A lysine juts from a helix of the target, a nucleotidyltransferase from Mobiluncus, and the starting antibody Fv surrounds it with heavy-chain aspartates. Nearby lie a hydrophobic patch, several acidic side chains and a leucine-rich N-terminal loop. Structures and binding effects alike are computed here, and however plausible they look, none has been measured.

Target: MQERLLRPLQEKPRETLKRNLDKVRAFLDCAHVTHPRVFGSVAQGEDRVDSDIDFLVVLPEGIGLMGKNRIREGLEDILGVPVDVVSDTPFTAGALDQARSEAVELGRIA

Starting Fv: VH: EVQLVESGGGLIQPGGSLRLSCAASGLPIGLYAMHWVRQAPGKGLEWVSVLDFDSDTYYADSVKGRFTISRNNSKNTLYLQMNSLRAEDTAIYYCARGKSRRLASWGQGTLVTVSS VL: DIQMTQSPSSVSASVGDRVTITCRASQGISNYLAWYQQKPGKAPQLLIYAASYRQSGVPPRFSGSGSGTDFTLTITSLQPEDFASYYCQQSGRYLTYTFGGGTKVEIK

Modelled complex:
């Protein structure tokens, strides 16, 4: 399998995500990942060409560290941009409250 | 500005235990994968452990079963509990904030010396 | 486990020289490769991630290349402040985070 190249540094990650939205949704659906949102610089329209895409999601129960890693790698393969995947759980209260408040549904990214 | 400050290092005899702390400011550590990396005097970097935002953990084989990574989100502090210490555990211990494919922010380290 | 073989272990060079440091993975790691600089008595600092992305604030004389198993860090015009040790790291492919052995760059 040919290794996926990173996107050119001239395109902002927000635009890369919008171009690939259908593939991202299909992948997440197949992986049983629900309620996908983005937060951070992409959600706020402040992303730079070298920014990560930060996803906030609900992961399948019992997915484990290896399963979470496969989700992140799969998204990176589709997008060609470094990706962080954060689980929407209550144990990160204060910090997760901030991420939830700024999170934007995947289909509403301007 | 992200700052990470390690503490709790010192001199300990083989077989002893020590707990390191890493106090963070400028970021909520609960949103990131947090790492410990060590460096023996005059030697290179050796990865030790990671704790992710779901509290899942992973350890280098050299410390598995003896070291435990943990955190307290309300204190924004990462910990490394080190048990059954050996001379080869002598090192400066750094905490670091993980991002995809990188350790983006580092503390200045705390020295642990394991010697009779 | 994934081993990272870094070479050379040290290099002496003059200001203005081109310095090349290589890193080889024992199995394919795509572009999950980061480079760090460590000045004497200081913590490491990130230089390059994803094999070729420069971290914010890193001068353009630093560049990274490669994918799969063979990676290179290049300094195209060595400056006095570049005296340091450099480390590659397999940066999370298959949940492994192994560092190379390091390269000490001495400026003459």
């Amino acid at each position: 399998m040919q290794e996926r190249l990173l996107r050119p540094l001239q395109e902002k990650p927000r635009e890369t995500l919008k171009r690939n939205l259908d593939k991202v949704r299909a992948f997440l659906d197949c992986a049983h990942v629900t309620h996908p949102r983005v937060f951070g610089s992409v959600a706020q329209g402040e992303d730079r060409v070298d920014s990560d895409i930060d996803f906030l999601v609900v992961l399948p129960e019992g997915i484990g560290l290896m399963g979470k890693n496969r989700i992140r790698e799969g998204l990176e393969d589709i997008l060609g941009v470094p990706v962080d995947v954060v689980s929407d759980t209550p144990f990160t209260a204060g910090a997760l409250d901030q991420a939830r408040s700024e999170a934007v549904e995947l289909g509403r990214i301007a | 500005e992200v700052q990470l400050v390690e503490s709790g290092g010192g001199l300990i005899q083989p077989g002893g235990s020590l707990r390191l702390s890493c106090a963070a400011s400028g970021l909520p550590i609960g949103l990131y994968a947090m790492h410990w990396v060590r460096q023996a005097p005059g030697k290179g970097l050796e990865w030790v452990s990671v704790l992710d935002f779901d509290s899942d953990t992973y350890y280098a084989d050299s410390v598995k079963g003896r070291f435990t990574i943990s955190r307290n989100n309300s204190k924004n502090t990462l910990y490394l509990q080190m048990n059954s210490l050996r001379a080869e555990d002598t090192a400066i211990y750094y905490c670091a904030r993980g991002k995809s494919r990188r350790l983006a922010s580092w503390g200045q380290g705390t020295l642990v010396t394991v010697s009779s | 486990d994934i081993q990272m073989t870094q070479s050379p272990s040290s290099v002496s060079a003059s200001v203005g020289d081109r310095v090349t440091i290589t890193c080889r993975a024992s199995q394919g790691i795509s572009n999950y490769l980061a480079w760090y600089q460590q000045k004497p008595g200081k913590a490491p600092q990130l230089l390059i991630y994803a094999a070729s992305y420069r971290q914010s604030g890193v001068p353009p004389r630093f560049s990274g290349s490669g994918s799969g198993t063979d990676f290179t860090l290049t300094i195209t015009s060595l400056q006095p402040e570049d005296f340091a040790s450099y480390y590659c790291q397999q940066s999370g492919r298959y949940l492994t985070y192994t560092f190379g052995g390091g390269t000490k760059v001495e400026i003459k």

Numbering runs sequentially along each chain. Each mutant is built on and compared with the parent, the best design so far.

The first mutation is light-chain S30M, in CDR-L1, and the predicted hold on the target is looser. Serine has no steady contact, while methionine reaches target Q2. However, light-chain R93 and L95 stop packing against target E73 and N69, which may outweigh that peripheral gain.

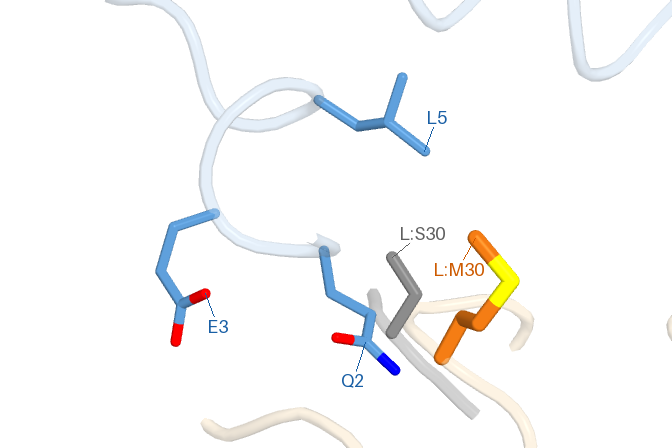
Light-chain S30M near target Q2, E3 and L5, with the old side chain gray, the new one orange and target residues blue. Each close-up shows one of several predicted models, with close polar atoms joined by dashes; the discussion ignores those that don't recur across predictions.

Heavy-chain F53I, in CDR-H2, is set against the parent, and its predicted binding is inferior. Phenylalanine lies across target V85, V86 and S87, whereas isoleucine reaches only V86. It probably gives up coverage of this strand without offering anything in exchange.

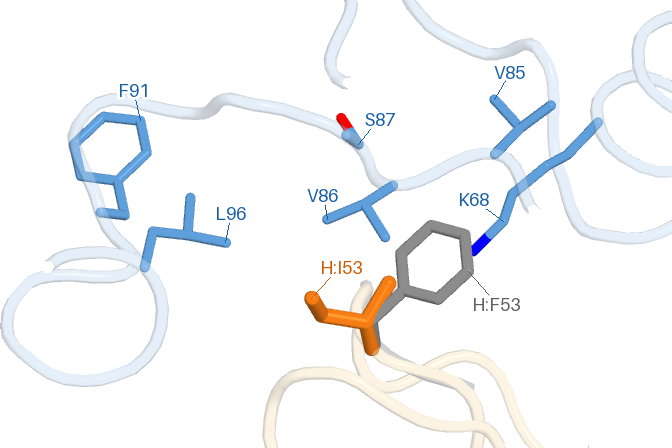
Heavy-chain F53I beside target V85, V86 and S87.

The mutant bearing heavy-chain D56Y and light-chain Y49R is predicted to engage the target far less tightly. In the parent, D56 pairs with the helical lysine, target K68, and framework Y49 touches target P82 and hydrogen-bonds to the backbone of target D50. The mutant cannot be placed reliably, and neither mutation can be singled out.

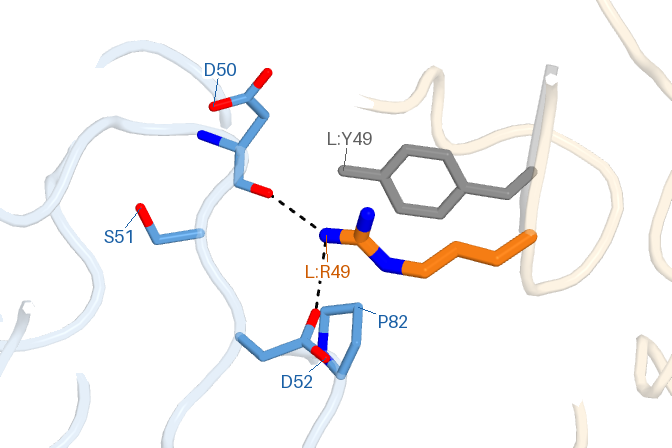
Light-chain Y49R near target D50, D52 and P82.

With light-chain Y53R in CDR-L2, the complex is expected to be more stable. Arginine gives up tyrosine's contact with target P82 but still lies against L6 and L9, and adds a hydrogen bond to the backbone of target R7. A long aliphatic stem with a polar tip seems to suit this loop. This mutant becomes the parent.

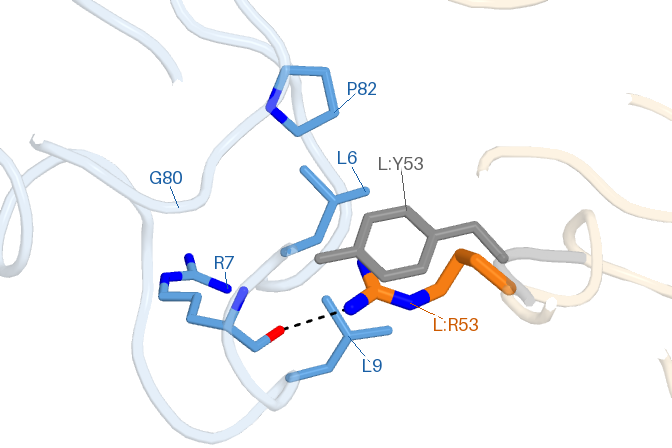
Light-chain Y53R among target L6, R7, L9 and P82.

Light-chain R53G gives a predicted loss of affinity. Glycine keeps neither the packing on target L6 and L9 nor the bond to R7. Heavy-chain R101 and light-chain N31 also release the backbone of target R4, suggesting that the arginine helps hold the whole loop.

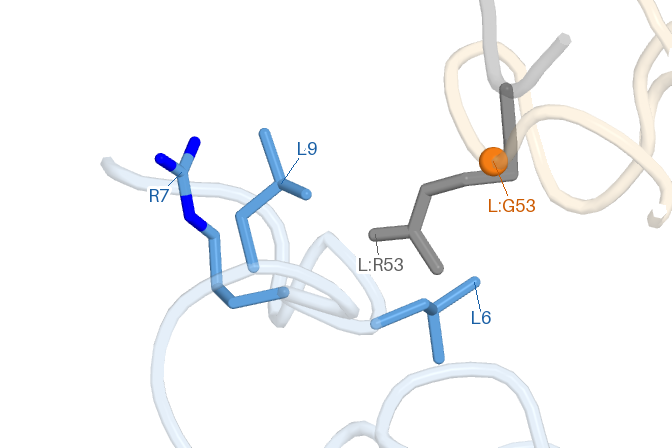
Light-chain R53G beside target L6, R7 and L9.

Next is heavy-chain K99H, in CDR-H3, and the computed hold is far looser. Lysine's salt bridge to target D52 becomes a hydrogen bond, and neighboring heavy-chain S100 loses its bonds to target R72 and E76. Histidine, shorter and mostly neutral, is probably a poor partner for this acidic cluster.

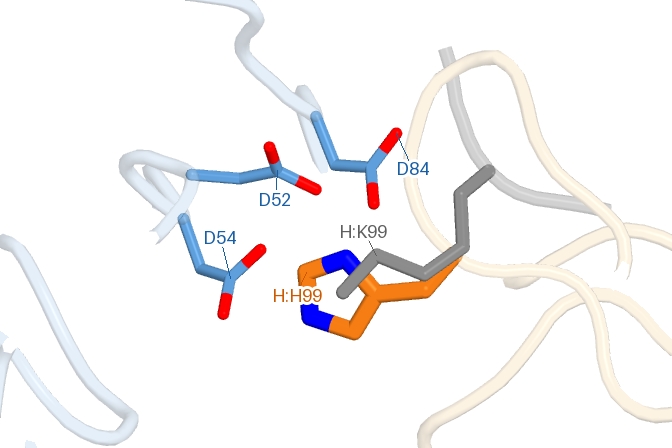
Heavy-chain K99H facing target D52, D54 and D84.

Against the parent, heavy-chain S100M shows far inferior predicted binding. Serine sits against target P82 and hydrogen-bonds to R72 and E76. The mutant has no dependable pose, but methionine lacks the hydroxyl and may be too large for the space.

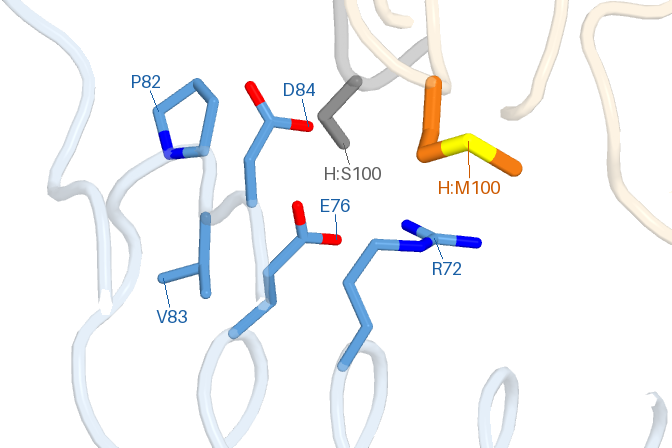
Heavy-chain S100M, laid onto the parent's pose, among target R72, E76 and P82.

An Fv carrying heavy-chain D52W is modelled to bind much less tightly. This CDR-H2 aspartate forms a salt bridge with target K68. Tryptophan removes the charge and adds bulk, either of which could explain why no convincing arrangement of the complex emerges.

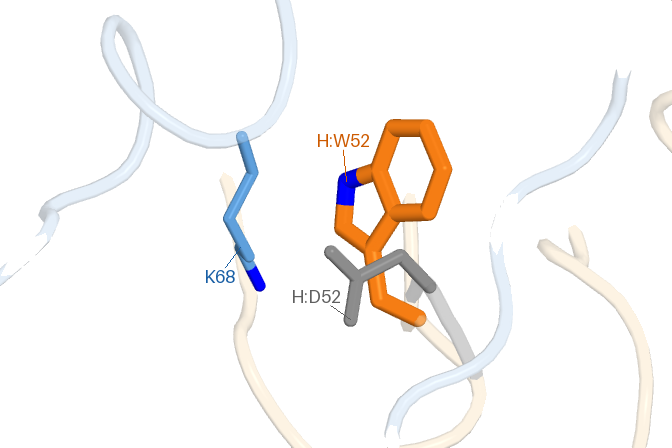
Heavy-chain D52W, laid onto the parent's pose, next to target K68.

If the heavy chain acquires both L31I and F53N, the complex is predicted to be far more stable. In CDR-H1, position 31 moves from target L96 to F39 and V86. Asparagine at 53 loses target V85 but keeps V86, and adds hydrogen bonds to K68 and the backbone of S87. Polar anchoring beside hydrophobic packing plausibly suits this strand, though the credit cannot be divided. Both mutations are carried forward.

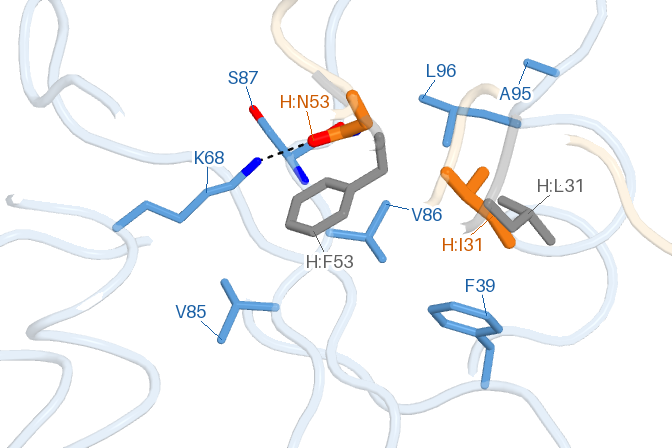
Heavy-chain L31I and F53N near target F39, K68, V86, S87 and L96.

Heavy-chain R102N with light-chain Y32S brings a predicted drop in affinity. Asparagine at this CDR-H3 position loses arginine's salt bridge to target D52. Tyrosine rests on target E73, whereas serine only grazes E73 and R4. Either loss could contribute.

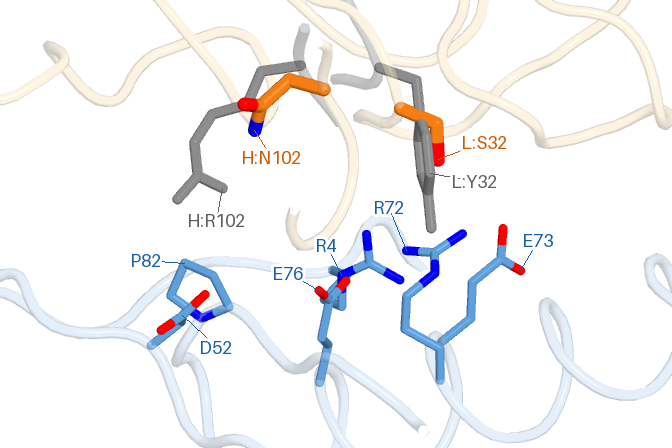
Heavy-chain R102N and light-chain Y32S near target R4, D52 and E73.

Heavy-chain R102S is tried alone, and the predicted grip is weaker. The bridge to target D52 disappears again, and a new one between heavy-chain K99 and target D54 does not make up for it. A short, neutral side chain apparently cannot replace arginine's reach and charge.

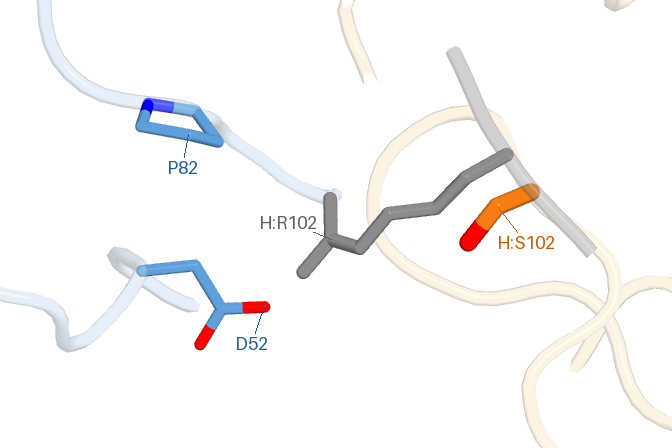
Heavy-chain R102S near target D52 and P82.

Light-chain Y94P, in CDR-L3, is compared with the parent, and its computed binding is superior. Tyrosine makes no lasting contact, while proline packs against target M66 and its backbone hydrogen-bonds to N69. The rigid ring may set the loop in a shape that fits this helix. This mutant is the new parent.

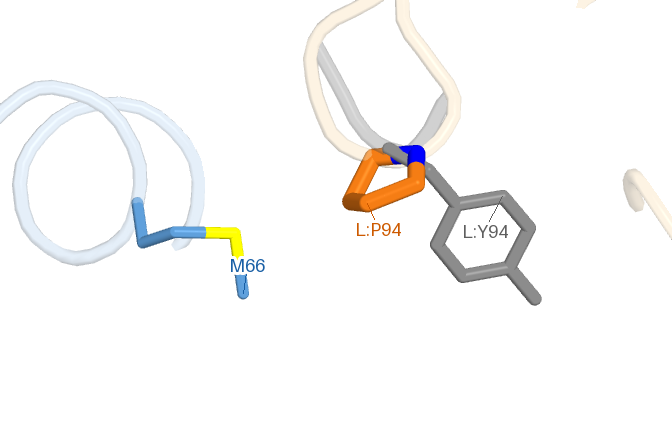
Light-chain Y94P beside target M66.

The mutant with light-chain N31Y is expected to engage the target about as tightly as the parent. This CDR-L1 position trades a hydrogen bond to the backbone of target R4 for packing along R4, L5 and L6. The exchange appears even, and the parent keeps N31.

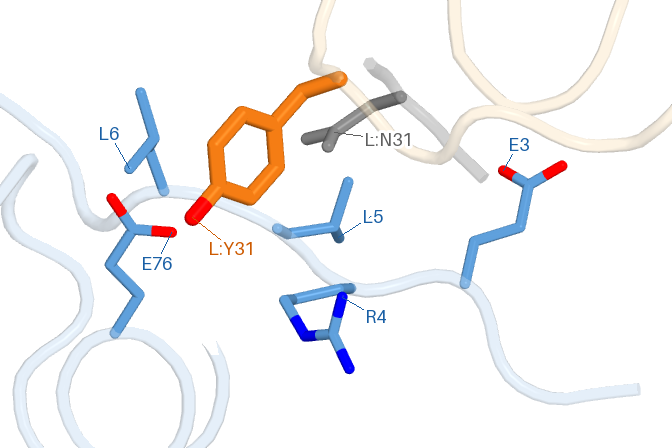
Light-chain N31Y along target R4, L5 and L6.

Given light-chain L95V in CDR-L3, the modelled complex is about as stable as before. Valine covers target L65 and M66 just as leucine does, so a somewhat smaller hydrophobic group seems sufficient. L95 stays.

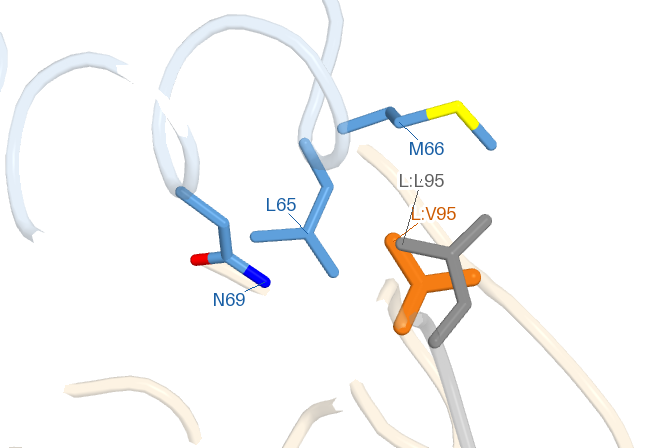
Light-chain L95V against target L65 and M66.

Light-chain L95G lowers the predicted affinity. Glycine loses target M66 and scarcely reaches L65, and heavy-chain D52 and D56 also come off L65. Taken with valine, this suggests that the patch needs a nonpolar side chain to cover it.

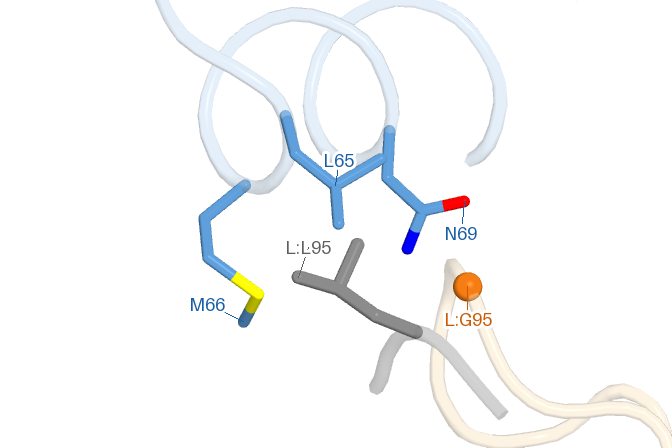
Light-chain L95G near target L65 and M66.

Heavy-chain D52R is combined with light-chain A50V, and the predicted hold is far looser. In CDR-L2, valine touches target L6 as alanine does. Arginine still packs on target L65 but puts a positive charge beside K68 in place of a salt bridge. Repulsion is the likelier cause, consistent with D52W, although the mutations are not tested separately.

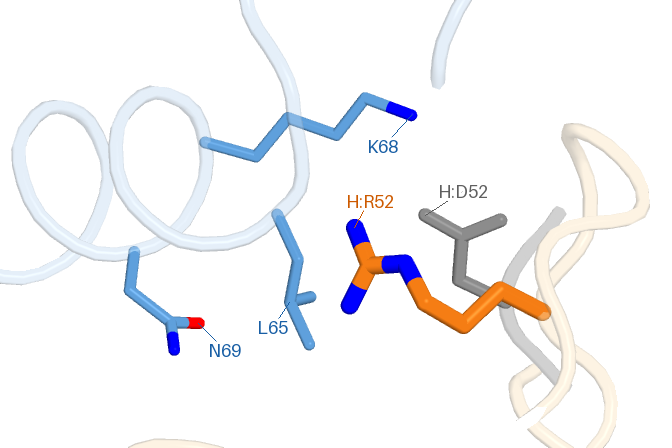
Heavy-chain D52R near target L65, K68 and N69.

The best design overall carries heavy-chain L31I and F53N with light-chain Y53R and Y94P. Its predicted binding is far better than that of the starting Fv, and its interface is modelled with confidence.

Final Fv: VH: EVQLVESGGGLIQPGGSLRLSCAASGLPIGIYAMHWVRQAPGKGLEWVSVLDNDSDTYYADSVKGRFTISRNNSKNTLYLQMNSLRAEDTAIYYCARGKSRRLASWGQGTLVTVSS VL: DIQMTQSPSSVSASVGDRVTITCRASQGISNYLAWYQQKPGKAPQLLIYAASRRQSGVPPRFSGSGSGTDFTLTITSLQPEDFASYYCQQSGRPLTYTFGGGTKVEIK

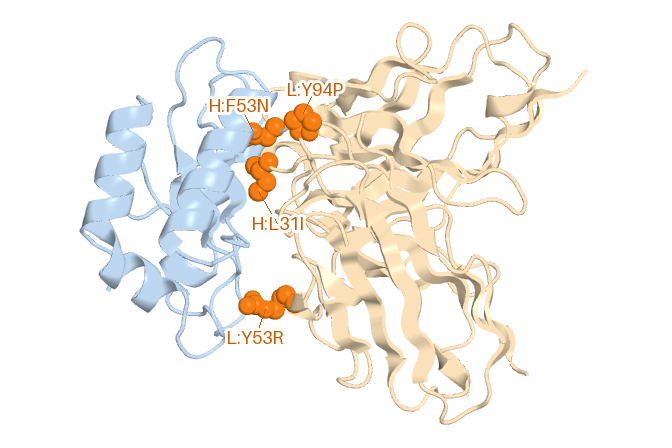
The whole final complex, with the target pale blue, the binder pale orange and side chains that differ from the start as orange spheres.

For this target, the predictions favor matched charges at the core. Target K68 wants acidic partners, supplied by heavy-chain D52, D54 and D56, with D52 the best tested. The target's D52, D54 and D84 want long, positive side chains, as at heavy-chain K99 and R102. Between these basic residues, heavy-chain S100 provides a small hydroxyl-bearing side chain for target R72 and E76.

Around that core, the predictions favor packing combined with backbone hydrogen bonds. Heavy-chain I31 and N53, as a pair, suit the surface around target V86 and S87. Light-chain R53 suits target L6, R7 and L9, while light-chain P94 and a leucine or valine at 95 cover target L65 and M66. Light-chain 31 accepts asparagine or tyrosine.

The changes to avoid, by the same predictions, are bulky or positive residues at heavy-chain 52, loss of charge at heavy-chain 99 or 102, a large nonpolar group at heavy-chain 100, and glycine at light-chain 53 or 95. Adding a hydrophobic contact at the rim, as methionine does at light-chain 30, is not enough in itself.